# Reshaping a nanobody against an integron cassette protein

The starting design is a 120-residue nanobody (VHH) modelled against a putative integron gene cassette protein from bacteria. Every structure and every change in binding described here is computed rather than measured.

Target sequence: MPAVSVQITRYVDDHFPGFVECVIVDALGATHTFVEKVPVVSAESLSAASTYPCSGEIECEICREWQDAEGLAFSNVRIESPWGVESTSGEAEFTVSSSQLRHAGPCV

Starting nanobody: QVQLQESGGGLVQAGGSLRLSCAASGSTFSINAMGWYRQAPGKEREFVAGIYKGGNTEYADSVKGRFTISRDNDTVYLQMNSLKPEDTAVYYCAADDPLNRSRGGDMAYWGQGTQVTVSS

Predicted structure:
Amino acid sequence: MPAVSVQITRYVDDHFPGFVECVIVDALGATHTFVEKVPVVSAESLSAASTYPCSGEIECEICREWQDAEGLAFSNVRIESPWGVESTSGEAEFTVSSSQLRHAGPCV
Amino acid sequence: QVQLQESGGGLVQAGGSLRLSCAASGSTFSINAMGWYRQAPGKEREFVAGIYKGGNTEYADSVKGRFTISRDNDTVYLQMNSLKPEDTAVYYCAADDPLNRSRGGDMAYWGQGTQVTVSS
Repeated sequence: MPAVSVQITRYVDDHFPGFVECVIVDALGATHTFVEKVPVVSAESLSAASTYPCSGEIECEICREWQDAEGLAFSNVRIESPWGVESTSGEAEFTVSSSQLRHAGPCV
Repeated sequence: QVQLQESGGGLVQAGGSLRLSCAASGSTFSINAMGWYRQAPGKEREFVAGIYKGGNTEYADSVKGRFTISRDNDTVYLQMNSLKPEDTAVYYCAADDPLNRSRGGDMAYWGQGTQVTVSS
């Protein structure tokens, strides 16, 4: 499953399952904010006592890949697939640097 | 499309032990958290213990050191030791998936509950 890197910035809910705030910075430098359950963004248990910020990822679908004139690689991703994730403003499609993606070998 | 079935409740004397089980069936692939909640008459439902898909656990302060949650595939267990009368409640198994966007402990799936009664 491909996944886009996120920065998990804070714990927002002390219930079970916990929720965290996280961000994606797109290729234009714009920040997109998400509030998601811990297991959606991390394989680790996170709580109010964890250290923030920390690294996480959100599974996504890669729609396009290209390079610019300088050879920098970019990707358009849709994070609504498979888990229905949207930013706090309702956005689910982003252009990111390809370096922000994990092309995890889901084909193993 | 997930069904949860609890078992193991009953009447026990203070200081005793019980082990609750919760079997999940149906479309369980996406479940990423399971846990136990309880509700005593006239009180709000409260979190007891939870376990994430990765194996990490959480406990309410009132049960730490006395209760242990564990998971075997799609079955979750709650070992309850050193039971006190204040542990008397209906215990609900609950499971969650990433499509449930509710906060505040509103899990996607709930069992019907099993009564635990601790007599003095």

Residues are numbered sequentially along each chain, not by an antibody scheme.

The nanobody sits over a target loop carrying Phe16 and Pro17. Its Ala33, Phe47, Tyr52, Glu58 and Met107 gather around the phenylalanine, while its Tyr37 hydrogen-bonds to that residue's backbone. CDR3 holds the target's Lys37 through a salt bridge from Asp96 and backbone hydrogen bonds from Asp97 and Asn100. The same binder loop rests Pro98 and Leu99 against the target's Trp83 and pairs Arg103 with the target's Asp13.

## CDR2 and the target's Phe16 loop

Round 1 makes G50P in CDR2, where the binder's Gly50 only grazes the target's Phe16. The way I read the prediction, G50P is a loss for binding. The model cannot place the variant with confidence, so there are no new contacts to inspect. Proline adds bulk, restricts the backbone and removes an amide hydrogen, any of which could disturb this spot. The starting design remains the baseline, the best design so far and the one each swap is made on.

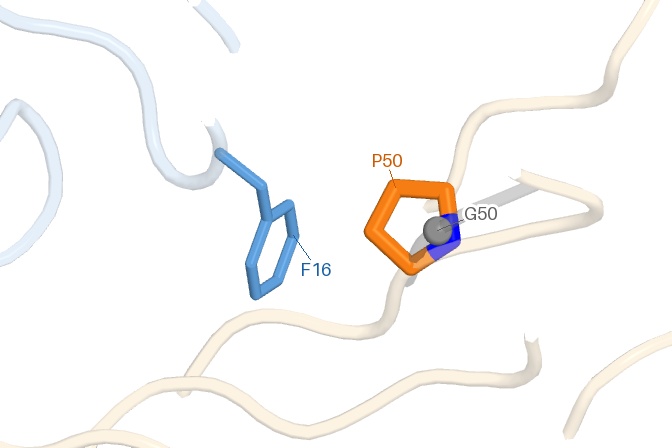
G50P beside the target's Phe16, with the old side chain in gray, the new one in orange and target residues in blue. Throughout, dashed lines are the polar contacts of just the one model drawn; some don't hold up in repeat predictions, and the text doesn't count them.

Round 2 tries Y52I. The binder's Tyr52 lies against the target's Phe16, Pro17 and Pro39 and hydrogen-bonds to the backbone of Gly18. Set against the baseline, the variant's predicted binding is about the same, and the swap is not kept. Isoleucine retains only Phe16. The binder's Tyr37 also loses its hydrogen bond and its Asp96 and Met107 leave the target's Pro17, while its Pro98 picks up the target's Val40. The tyrosine's broad reach may be worth less than it looks.

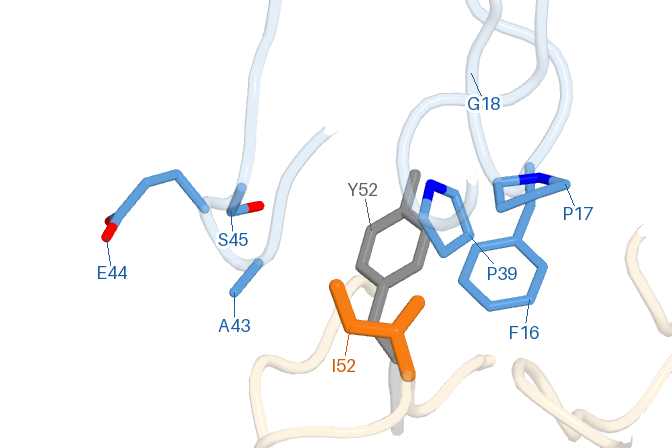
Y52I with the target's Phe16, Pro17, Gly18 and Pro39.

Round 3 is G50Y, again replacing the binder glycine that skims the target's Phe16. If you make this swap, predicted binding goes down sharply, so the baseline stands. No reliable bound arrangement emerges. A likely explanation is that there is little room here, and a tyrosine ring would crowd Phe16 or the binder residues around it.

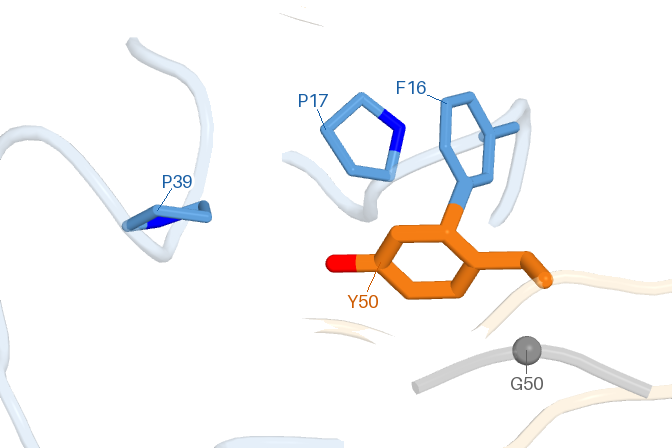
G50Y near the target's Phe16, Pro17 and Pro39.

## CDR3 along the target's Asp13, Lys37 and Trp83

Round 4 combines D97N/R103L. The binder's Asp97 hydrogen-bonds through its backbone to the target's Lys37, while Arg103 forms a salt bridge with the target's Asp13 and leans on Phe19. The pair is neutral for predicted binding and is set aside. Asn97 keeps the backbone bond, and Leu103 sits against both Asp13 and Phe19. The salt bridge seems dispensable, perhaps because an ion pair must compete with water, or because the other changes compensate.

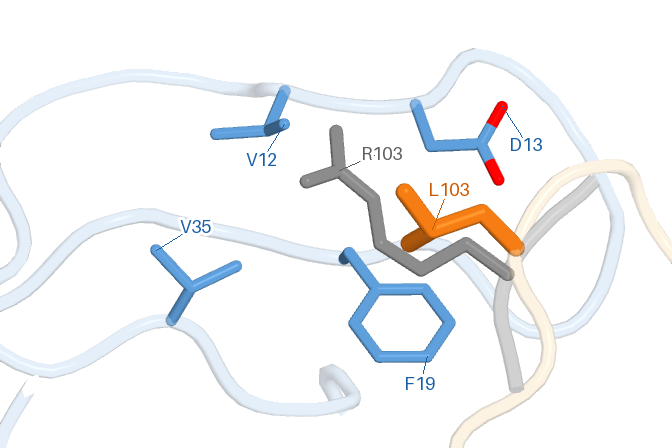
R103L with the target's Val12, Asp13, Phe19 and Val35.

Round 5, D97E/G104Y, changes the same Lys37-bonding aspartate along with the binder's Gly104, which brushes the target's Asp13 and His15. As I read the model, this is a non-event for binding, and neither swap carries forward. Glu97 preserves the backbone bond, as one might expect of a contact that needs no particular side chain. Tyr104 only grazes His15, so its ring apparently finds little to settle against.

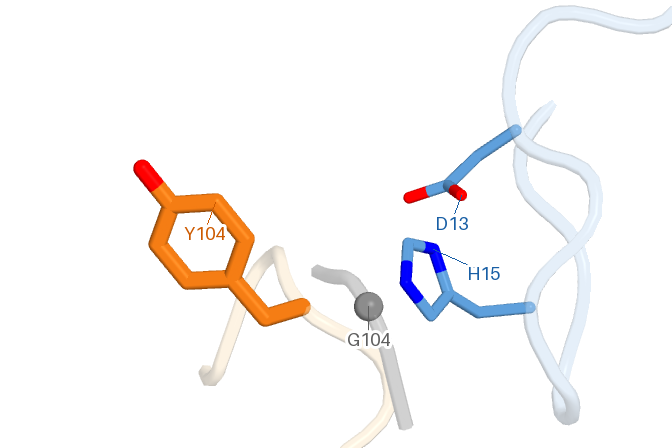
G104Y beside the target's Asp13 and His15.

Round 6 makes L99F/N100S. The binder's Leu99 rests on the target's Trp83, and the backbone of Asn100 hydrogen-bonds to the target's Lys37. Compared with the baseline, the variant's computed binding is inferior, and it is dropped. Its placement is too uncertain for contacts to explain why. The shape of CDR3 may have changed, but this round cannot say which swap is responsible.

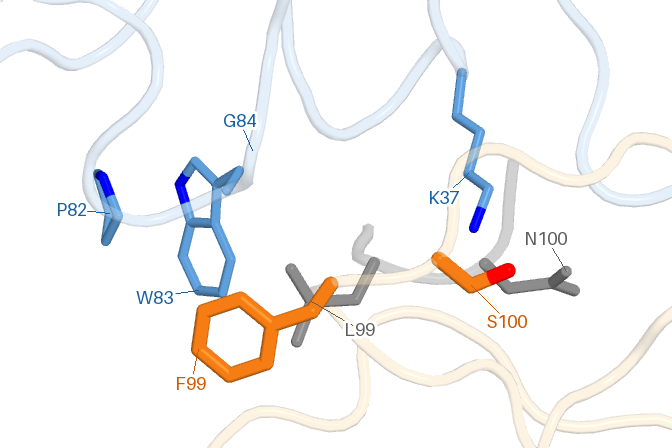
L99F/N100S with the target's Lys37, Pro82, Trp83 and Gly84.

## Nonpolar surfaces at the target's Phe16, Trp83 and Pro39

Round 7 tries G50I at the binder glycine lying just within reach of the target's Phe16. Make this swap and modelled binding goes down, leaving the baseline unchanged. Once more the model finds no convincing placement. Proline, tyrosine and isoleucine differ in chemistry but are all larger than glycine, which points to space as the shared problem.

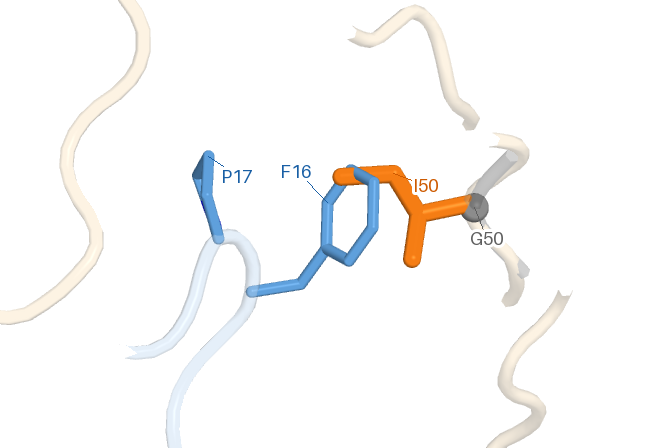
G50I, laid onto the earlier design's pose, with the target's Phe16 and Pro17.

Round 8 makes P98M/L99F, replacing the neighboring CDR3 residues that lie on the target's Trp83. The pair is strongly favorable for predicted binding and becomes the new baseline. Met98 reaches the target's Val40 as well as Trp83, and Phe99 stays on the tryptophan. The binder's Arg101 also joins in, hydrogen-bonding to the backbone of Trp83 and resting on the target's Val85.

A flexible nonpolar chain and an aromatic ring plausibly cover this patch more fully, and removing proline may let the loop settle differently. The credit belongs to the pair, though it does show that Phe99, also present in round 6, can be accommodated.

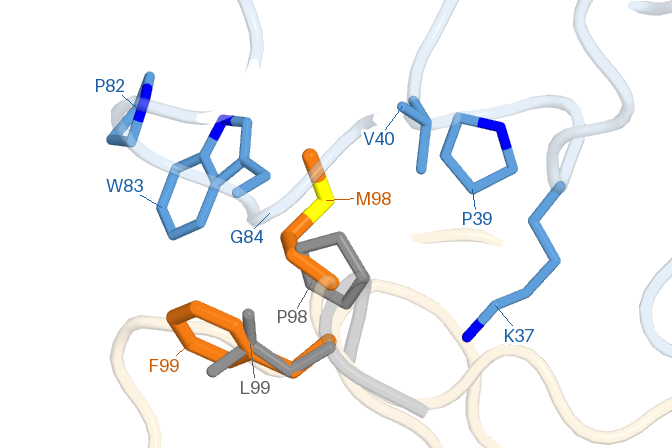
P98M/L99F with the target's Lys37, Pro39, Val40 and Trp83.

Round 9 makes G54Y in CDR2, where the binder's Gly54 has no consistent contact with the target. The way I see the prediction, G54Y is a gain for binding, and it joins the baseline. Tyr54 lies against the target's Pro39, Ser42 and Ala43. The likely benefit is that a broad ring now covers surface the glycine could not reach, and aromatic rings often pair well with proline.

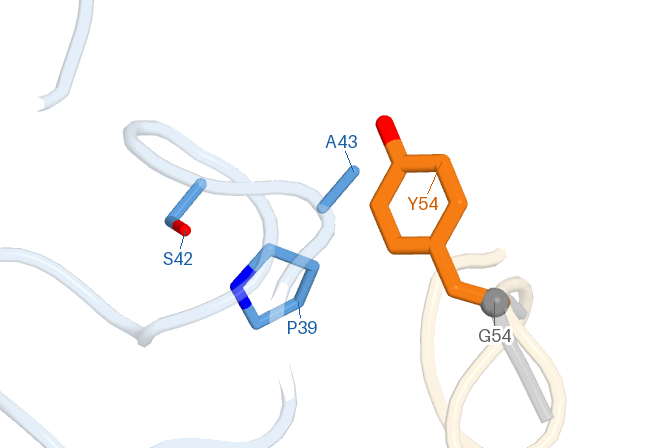
G54Y with the target's Pro39, Ser42 and Ala43.

Round 10 tries N32L/M98Y. In the current baseline, Asn32 of CDR1 touches the target's Pro39 and hydrogen-bonds to Lys37, while the binder's Met98 spans the target's Val40 and Trp83. Set beside that baseline, the variant is indistinguishable in predicted binding and is not adopted.

Leu32 keeps Pro39 and trades the hydrogen bond for packing against Lys37, and Tyr98 covers the same partners as methionine. The binder's Lys53 gains the target's Pro39, but its Ala33 leaves Pro17, and its Arg101 loses both packing on the target's Glu36 and the bond to Trp83. These shifts may simply cancel.

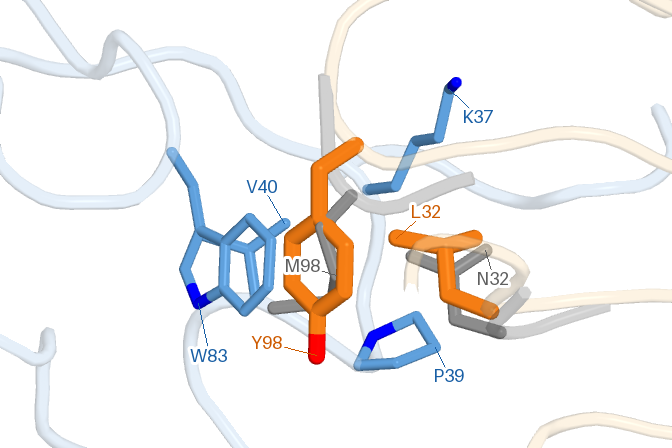
N32L/M98Y with the target's Lys37, Pro39, Val40 and Trp83.

## CDR3 across the target's Glu36 to Val40

Round 11 combines D96F/R101V. The binder's Asp96 lies against the target's Pro17 and Lys37, forming a salt bridge with the lysine. Its Arg101 forms one with the target's Glu36, rests on Glu36 and Val85, and bonds to the backbone of Trp83. If you make both swaps, predicted binding falls steeply, and the baseline stays. The model offers no dependable pose. Taking partners away from adjacent target charges is a plausible cause, as is the bulk of phenylalanine, but the effects cannot be separated.

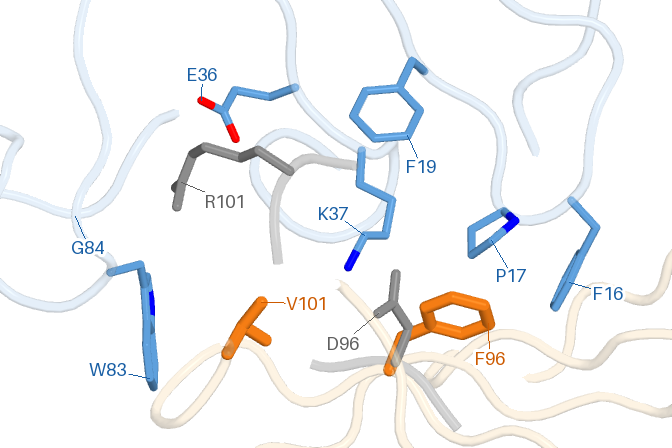
D96F/R101V, laid onto the earlier design's pose, with the target's Pro17, Glu36, Lys37 and Trp83.

Round 12 makes R101H alone, changing the binder arginine that engages the target's Glu36, Trp83 and Val85. R101H is neutral for computed binding, so arginine remains. His101 replaces the salt bridge with a hydrogen bond to Glu36, sits against Glu36, Gly84 and Val85, and bonds to the backbones of Trp83 and Gly84. The binder's Arg103 also gains the target's Val35. A salt bridge appears optional at position 101 when another polar side chain supplies hydrogen bonds and packing.

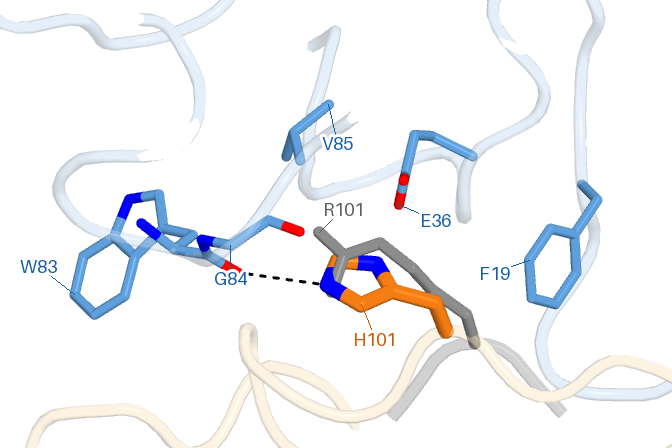
R101H with the target's Glu36, Trp83, Gly84 and Val85.

Round 13 is M98A, at the binder methionine that touches the target's Val40 and Trp83. I read the modelled result as a loss for binding, and Met98 stays. Alanine still meets Trp83 but falls short of Val40. Packing also disappears between the binder's Phe29 and Trp83, and between its Asp96 and the target's Lys37, although its Asn56 gains a bond to the backbone of the target's Glu44. Together with the tolerated tyrosine in round 10, this suggests that position 98 needs enough length to span the nonpolar patch.

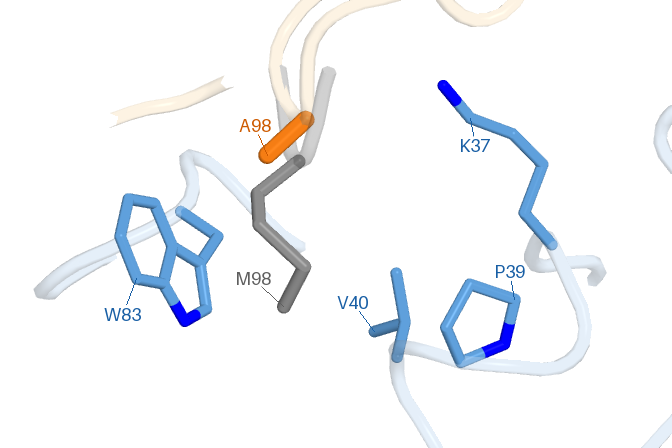
M98A with the target's Lys37, Pro39, Val40 and Trp83.

## Around the target's Phe16, Pro39 and Trp83

Round 14 makes Y52T. The binder's Tyr52 still contacts the target's Phe16, Pro17 and Pro39 and bonds to the backbone of Gly18. Held against the baseline, the variant is superior in predicted binding and takes its place. Thr52 touches only Phe16, while the binder's Asn56 gains hydrogen bonds to the backbones of the target's Ala43 and Glu44. The binder's Asn32 and Tyr37 lose their bonds to the target, and its Asp96 leaves Pro17.

A smaller residue may let CDR2 settle toward the target backbone. Size alone is not enough of an explanation, since isoleucine was neutral in round 2. Threonine's polarity could matter, or the changed baseline, which now has Tyr54 nearby.

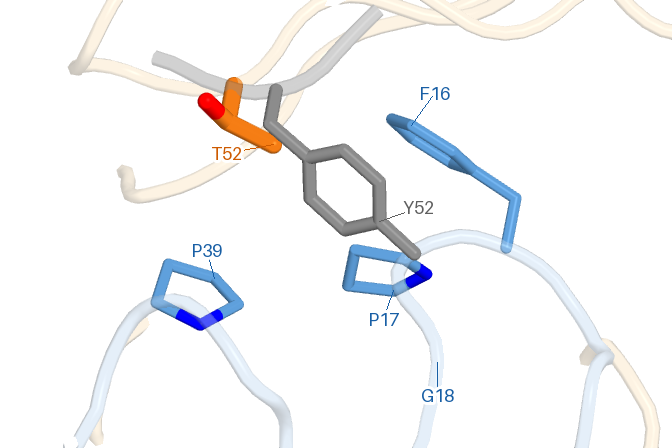
Y52T with the target's Phe16, Pro17, Gly18 and Pro39.

Round 15 tries N32D/G50E. The binder's Asn32 rests on the target's Pro39, and Gly50 makes glancing contact with the target's Phe16. With these swaps, expected binding goes down a long way, and both are discarded. The model cannot settle on a bound position. Glu50 fits the earlier pattern of crowding and might bury a charge beside Phe16, though Asp32 could contribute too.

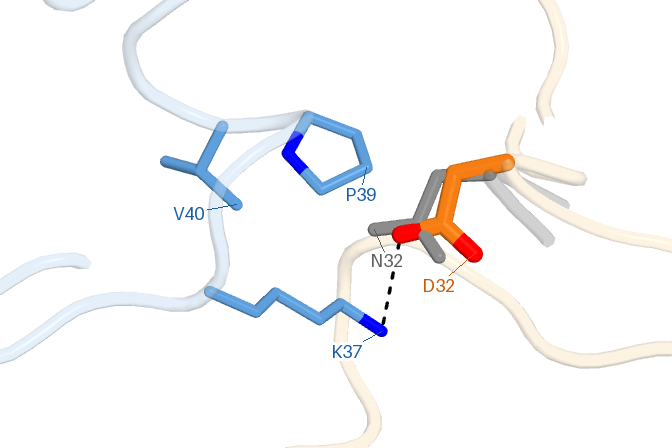
N32D near the target's Lys37, Pro39 and Val40.

Round 16 makes F99W/M107D. The binder's Phe99 lies on the target's Trp83, and its Met107 on the target's Phe16. The pair is strongly unfavorable for predicted binding and is not kept. Trp99 holds Trp83 and adds the target's Pro82, while the binder's Arg101 shifts its hydrogen bond from the backbone of Trp83 to that of Gly84. Asp107 makes no lasting target contact. Exchanging a nonpolar neighbor of Phe16 for a short, charged one seems the likelier cause, but neither swap is tested alone.

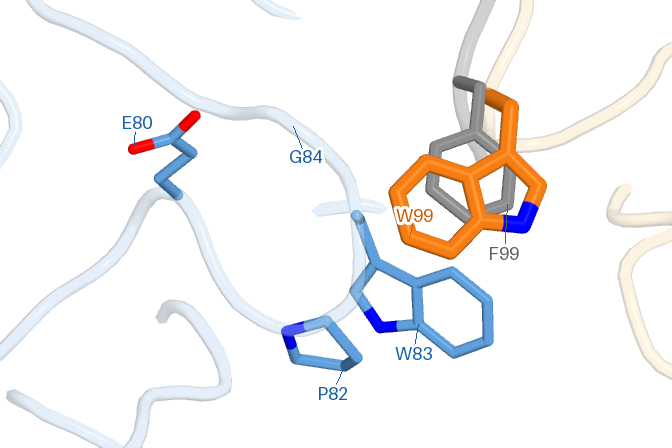
F99W with the target's Glu80, Pro82, Trp83 and Gly84.

## The whole interface

The best design is the one from round 14, carrying Y52T/G54Y/P98M/L99F. It is predicted to bind far better than the starting nanobody, and its interface is modelled with confidence.

Final nanobody: QVQLQESGGGLVQAGGSLRLSCAASGSTFSINAMGWYRQAPGKEREFVAGITKYGNTEYADSVKGRFTISRDNDTVYLQMNSLKPEDTAVYYCAADDMFNRSRGGDMAYWGQGTQVTVSS

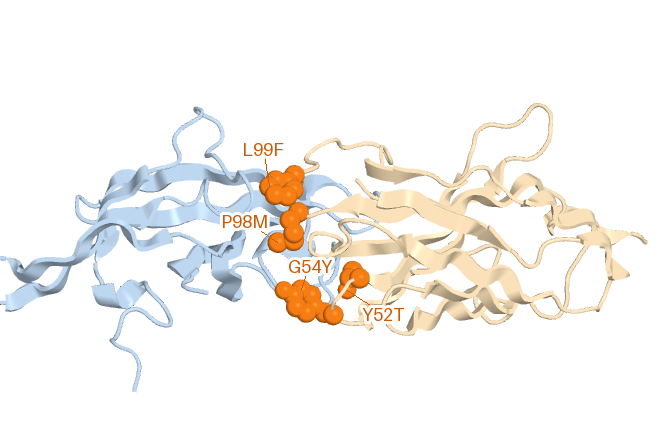
The final complex, with the target in pale blue, the binder in pale orange and the side chains of Y52T/G54Y/P98M/L99F as orange spheres.

The predictions favor a binder that covers the target's nonpolar patches. For the target's Val40 and Trp83, that means a long, largely nonpolar side chain at binder position 98, with Met98 and Phe99 working as a pair. The target's Pro39, Ser42 and Ala43 suit a tyrosine at 54. Around the target's Phe16, the favored binder keeps Ala33, Phe47, Glu58 and Met107, with glycine at 50 and, in this setting, a small polar threonine at 52.

The favored polar contacts pair the binder's Asp96 with the target's Lys37, and its Asn56 with the target backbone at Ala43 and Glu44. Binder position 101 suits a hydrogen-bonding residue, arginine or histidine, facing the target's Glu36. Positions 97, 103 and 104 look more forgiving.

The predictions argue against adding bulk at binder position 50 or trimming 98 to alanine. On the less certain evidence of paired swaps, they also discourage serine at 100, a negative charge at 107, and making 96 and 101 nonpolar together.